# Mutating a nanobody against CutA1

The target is the CutA1 divalent ion tolerance protein from Methanococcus voltae.

Target sequence: MILIYSTFPSLNSAKSISELLLEKKLIFCANFWEHNSLYLGKTSDTLDYNEKILKNMDDGNSQIITSYEVGVVYKTSSKNWNELCNLFSEIHPYSTPILLKINVEELNSEFKEHLSNYGFK

Starting nanobody (VHH), numbered sequentially: QVQLVEYGGGSVQAGGYLRLSCVASGSIFRTNNMGWYRQAPGKERELVASITRKDYKEYADSVKGRFTISRDNAKNTVYLQMNSLKPEDTAVYYCAALAKTEYDLPYWGQGTQVTVSS

Co-folded model of the target and the binder:
Amino acid sequence: MILIYSTFPSLNSAKSISELLLEKKLIFCANFWEHNSLYLGKTSDTLDYNEKILKNMDDGNSQIITSYEVGVVYKTSSKNWNELCNLFSEIHPYSTPILLKINVEELNSEFKEHLSNYGFK
Amino acid sequence: QVQLVEYGGGSVQAGGYLRLSCVASGSIFRTNNMGWYRQAPGKERELVASITRKDYKEYADSVKGRFTISRDNAKNTVYLQMNSLKPEDTAVYYCAALAKTEYDLPYWGQGTQVTVSS
């Protein structure tokens, strides 16, 4: 079993892609949540519709930007990693998305059995 | 320097059609997914359609079945075919090069007005 972490620019894209992956049986489950990030930007930067200026910095050149994002964790089998990476290169809204593979060392036996009933391990 | 130029906006009666095009620089077209957004007066900008570098397409629910996004890689051009237009489709339409990562900014065109009269 592995977890895959990624981020999406909107709830709709996270949901739509998760539905596709479930339909293809490439994931057992997707957990996603809306969140904000804070980061430095330049006052000359153009903001996306998801971004707002939180604070202008005292140097006159910098600002703290808050943005809306959706984090996603997929639960799947290690064997699906390469296929998922290839598919994300085609369908992910970001052209170079973050994809973090997290190996699960252990899980409880009842849940391991549950996964295997759906063809995941 | 990034350049996105929209063409094809205008006025049309309800039920009509328009085709928008957007010419992007070649480096952006190869590295970024592309999209169309719109902004009606007093409303926030919303995604209308997007297309990945590998031709995967997404649409807002309000335009599904009426609008079609496509790309021509040889011309670095993205199209939005808008059929069965409604007065509620009236907006400024923006071509966008979508962000590459969660840490990158998108690029926007200047926008083109689409007006649908009843």

All structures and all verdicts on binding here come from computation, not measurement.

## Round 1: A99D

With A99D in CDR3, predicted affinity falls. The alanine packs against target Y94, while the aspartate variant cannot be placed reliably. A charge may be hard to accommodate beside that ring in this pose. The starting design remains the incumbent.

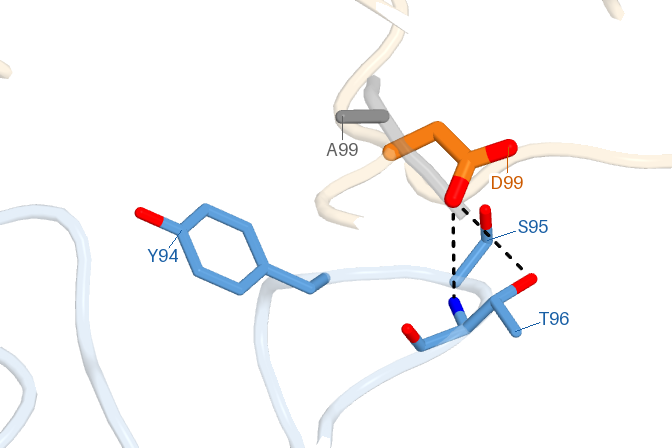
A99D near target Y94, S95 and T96, with the old side chain gray, the new one orange and target residues blue. Throughout, dashed lines are the polar contacts of just the one model drawn; the text counts only contacts that most of the models share.

## Round 2: K100A

K100A in CDR3 leaves predicted affinity essentially unchanged. Lysine and alanine make the same backbone hydrogen bonds to target S95 and T96, so the long, charged side chain seems dispensable. The incumbent stays.

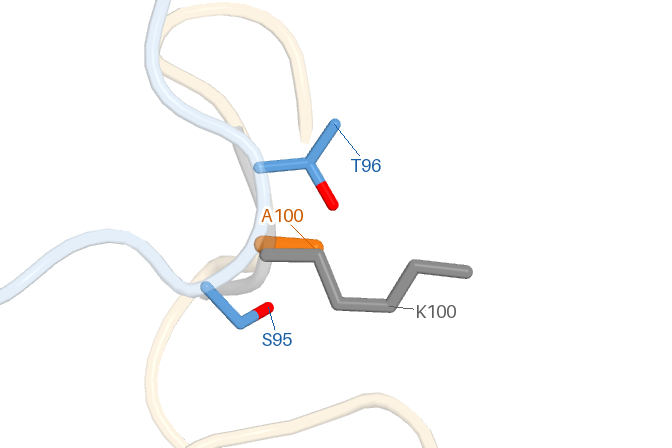
K100A beside target S95 and T96.

## Round 3: N32F + Y56F + K100N

N32F + Y56F + K100N, one in each CDR, is a predicted loss. In the incumbent, N32 grazes target S95, Y56 rests on target L20 and I91, and K100 pairs with the target's backbone. The variant has no trustworthy pose, and the three effects cannot be separated.

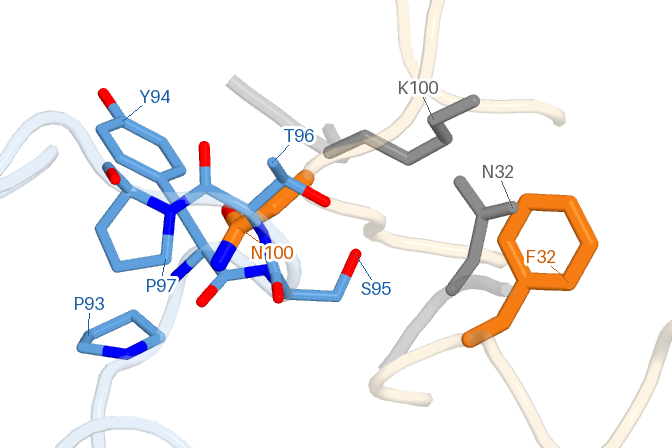
K100N and N32F overlaid on the earlier pose, near target residues P93 to P97.

## Round 4: T101Y

T101Y in CDR3 is inferior by the score. The threonine sits against target T96. A large ring may not fit there, but the variant's placement is too uncertain to tell.

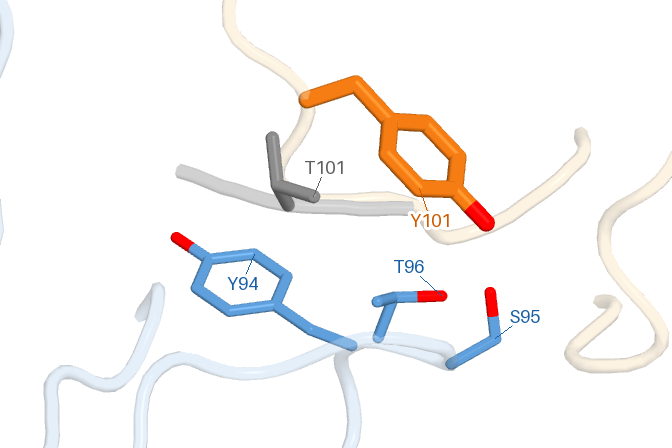
T101Y overlaid on the earlier pose, near target Y94, S95 and T96.

## Round 5: N32W + K100A + P106K

N32W + K100A + P106K brings a predicted gain and becomes the incumbent. In CDR3, position 106 trades packing on target D48 for a salt bridge to target E51. A100 packs on target Y94 and keeps its backbone bond to T96. In CDR1, W32 only brushes target S95, as the asparagine did.

The pose shifts: binder N33 engages target P93 and Y94 more fully, while binder T31, A99 and T101 lose contacts. The new charge pair plausibly helps, but no variant isolates it.

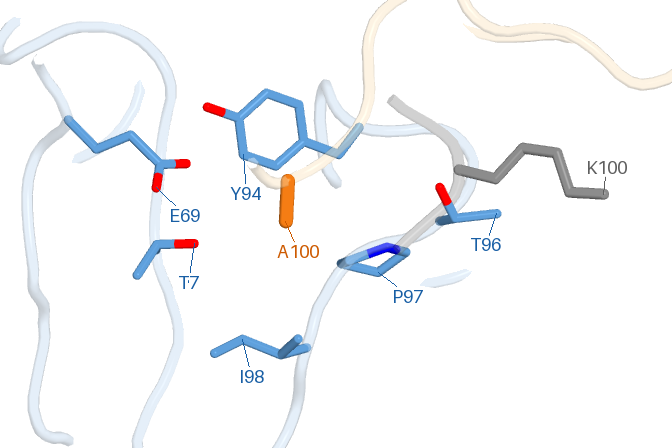
K100A near target Y94, T96 and I98, with the old binder overlaid on the new pose.

## Round 6: E58N

Predicted affinity rises with E58N in CDR2, which is carried forward. The glutamate hydrogen-bonds to target S16. Asparagine keeps that bond, packs on target S13 and bonds to its backbone. A shorter amide, able to donate as well as accept hydrogen bonds, appears to suit this polar helix surface. Elsewhere, binder T101 gains a backbone bond to target Y39, and binder E102 leaves target I98.

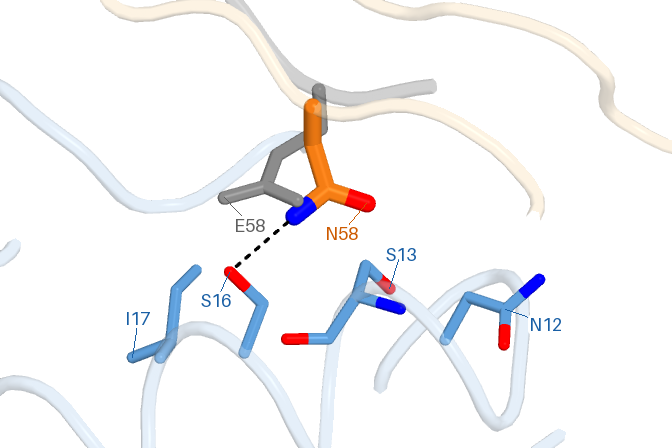
E58N beside target N12, S13, S16 and I17.

## Round 7: T31S + S50R + Y103F

T31S + S50R + Y103F is predicted to destabilize the complex severely. In the incumbent, T31 (CDR1) and S50 (CDR2) just reach target S95 and P93 respectively, and Y103 (CDR3) lies on target T96 and I98. No dependable pose emerges. Arginine is the biggest change in size and charge, but its role is only a guess.

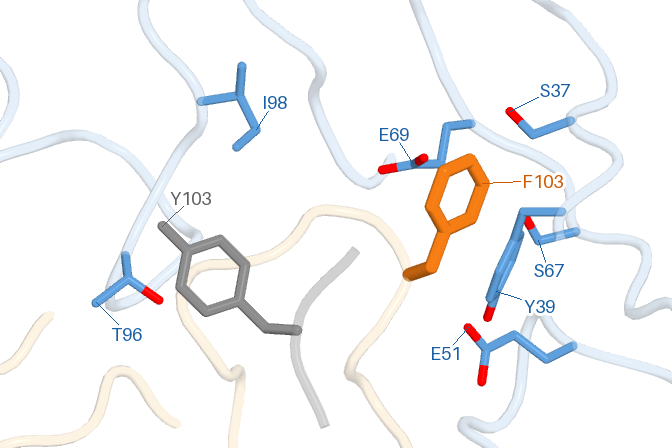
Y103F overlaid on the earlier pose, near target Y39, T96 and I98.

## Round 8: T52S + Y103V

T52S + Y103V gives a large predicted loss. T52 in CDR2 bonds to the backbone of target E90 and packs on E90 and I91, while Y103 covers target T96 and I98. Both replacements are smaller, so either could cost packing, though the variant's pose is unresolved.

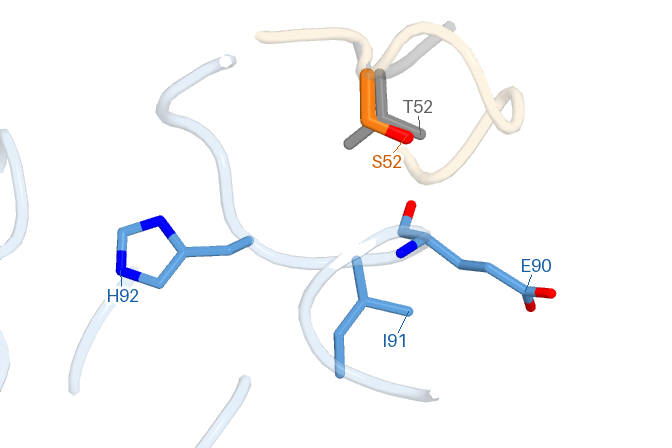
T52S overlaid on the earlier pose, beside target E90, I91 and H92.

## Round 9: Y56N + L98T

Y56N + L98T is far inferior by the score, with no credible pose. Y56 covers target L20 and I91. L98 in CDR3 packs on target P93 and Y94, and its backbone bonds to S95. Both mutations put smaller, polar groups against hydrophobic surfaces, and either may be responsible.

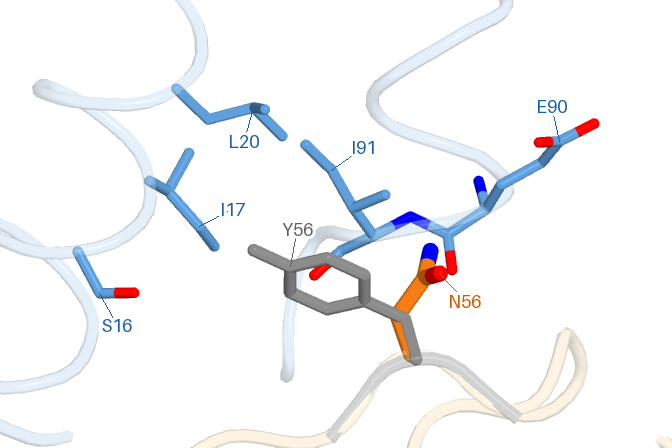
Y56N overlaid on the earlier pose, near target I17, L20 and I91.

## Round 10: L98R + Y103F

Under L98R + Y103F, predicted affinity falls steeply. Arginine brings a long, charged chain to the leucine's spot on target P93 and Y94, and phenylalanine removes the hydroxyl from the ring on target T96 and I98. The variant cannot be positioned reliably, and neither mutation can be singled out.

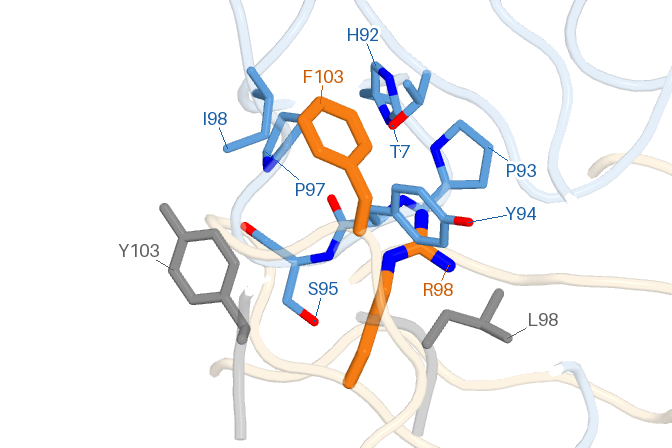
L98R and Y103F overlaid on the earlier pose, near target P93, Y94 and I98.

## Round 11: L98Y

L98Y produces a large predicted loss and no convincing pose. This single mutation shows that position 98 is sensitive in its own right. The space against target P93 and Y94 may be too tight for an aromatic ring.

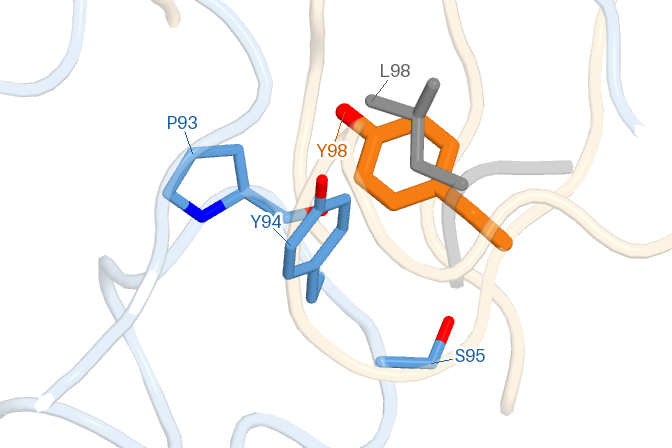
L98Y overlaid on the earlier pose, beside target P93, Y94 and S95.

## Round 12: E102P + D104S

E102P + D104S in CDR3 is predicted to stabilize the complex and takes over as incumbent. E102 sits near the like-charged target E69, whereas proline packs on target Y39. D104 has no lasting contact, whereas serine packs on target D48 and hydrogen-bonds to it.

Binder A100 also gains packing on target I98, and binder K106 a backbone bond to target D48. Binder T101 and K106 lose bonds to target Y39, and binder L47 leaves target S10. Removing two negative charges near an acidic surface probably helps, though each mutation's share is unknown.

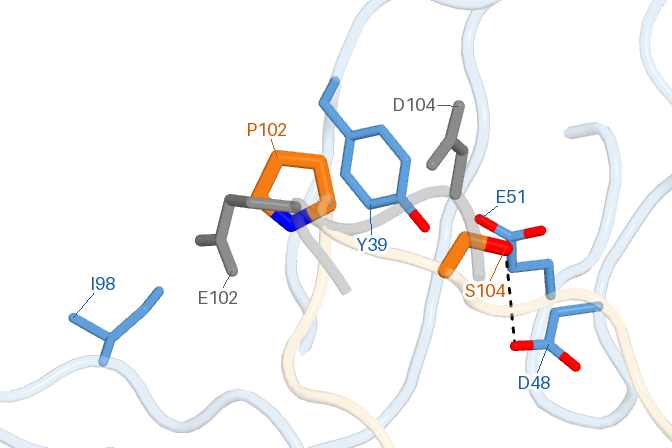
D104S and E102P near target Y39, D48, E51 and I98.

## Round 13: L98V

L98V sends predicted affinity sharply down. Valine keeps the leucine's contacts with target P93, Y94 and S95 and adds P9. Binder K106 regains the salt bridge to target E51 but loses its backbone bond to D48, while binder A100 and W108 lose contacts with target I98 and L47 respectively. The local contacts do not explain the drop. Together with the other replacements here, it suggests that leucine's particular shape matters.

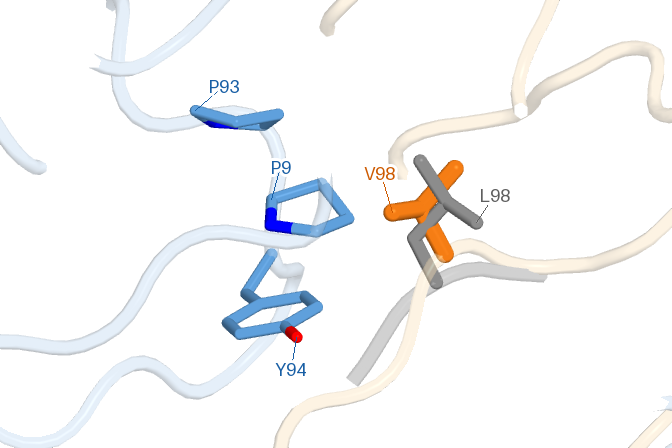
L98V beside target P9, P93 and Y94.

## Round 14: T101Y

T101Y, tried on the present incumbent, is a predicted loss. The threonine now packs on target Y39 and E69 and hydrogen-bonds to E69. Tyrosine reaches target T7, S37, E69, Y94 and I98, with its hydrogen bond going to S37. Meanwhile, binder framework residues E44 and R45 lose their links to target K52 and Y49. As in round 4, the ring may be too bulky, here gaining neighbors at the expense of the fit elsewhere.

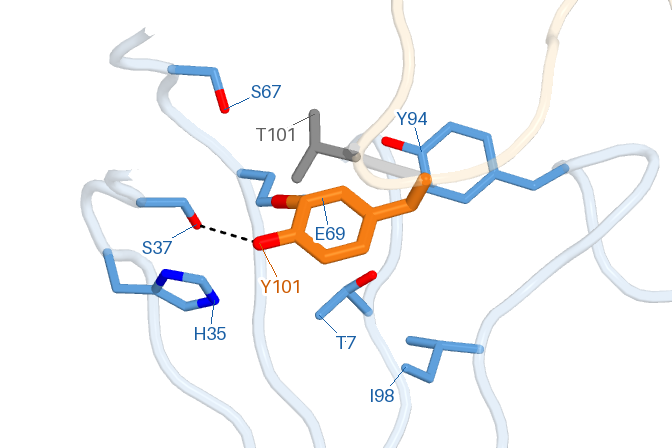
T101Y among target T7, S37, E69, Y94 and I98.

## Round 15: S50R + K106S

S50R + K106S is much inferior by the score and has no reliable pose. K106 packs on target D48 and bonds to T46 and D48, and serine lacks its reach and charge. Arginine may also crowd target P93, which S50 merely skims. Both variants containing S50R fare badly, but neither isolates it.

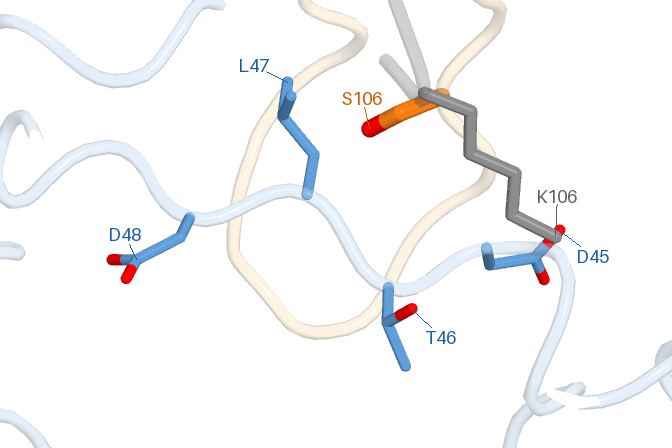
K106S overlaid on the earlier pose, near target D45, T46, L47 and D48.

## Round 16: A99D

A99D, tried on the present incumbent, yields a predicted gain and is kept. The alanine now only skims target Y94, S95 and T96. Aspartate packs on T96 and hydrogen-bonds to its backbone. Binder R53 switches its bond from the backbone of target S89 to that of S95, and binder L47 and T101 gain packing on target S10 and S67.

The same mutation loses in round 1, where the alanine packs on target Y94. The intervening pose shift and loss of nearby acids may explain the reversal.

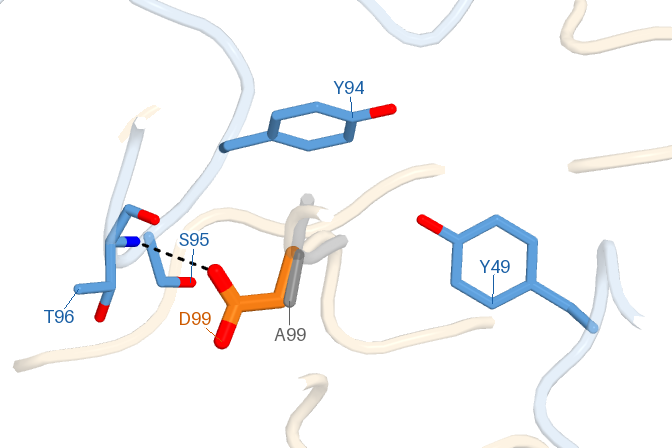
A99D near target Y49, Y94, S95 and T96.

## What the predictions favor

The best design carries N32W + E58N + A99D + K100A + E102P + D104S + P106K. It is far superior to the start by the score, and its modelled interface is moderately confident.

Final sequence: QVQLVEYGGGSVQAGGYLRLSCVASGSIFRTWNMGWYRQAPGKERELVASITRKDYKNYADSVKGRFTISRDNAKNTVYLQMNSLKPEDTAVYYCAALDATPYSLKYWGQGTQVTVSS

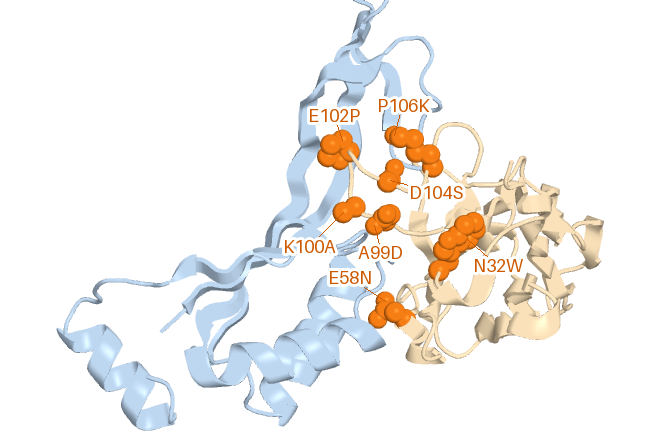
The final complex, with the target pale blue, the binder pale orange and side chains that differ from the start as orange spheres.

The target's H92 to T96 loop anchors the interface, offering backbone hydrogen bonds to binder N33, R53, L98 and D99. The predictions favor leucine at binder position 98, against target P93 and Y94, and a compact threonine at 101. Alanine suffices at 100, and aspartate helps at 99 only in the later setting.

On the target's helices, the favored design uses a short amide at binder position 58 for S13 and S16, and retains T52 and Y56 over E90, I91 and L20. The acidic target residues D48, E51 and E69 appear to prefer neutral or positive partners, such as binder T101, P102, S104 and K106. Binder framework residues Y37 and W108 pack on target Y49.

The predictions argue against replacing binder L98, putting tyrosine at 101 or keeping both acids at 102 and 104. Arginine at 50 and changes at 52, 56 and 103 are also suspect, although they are tested only in combination.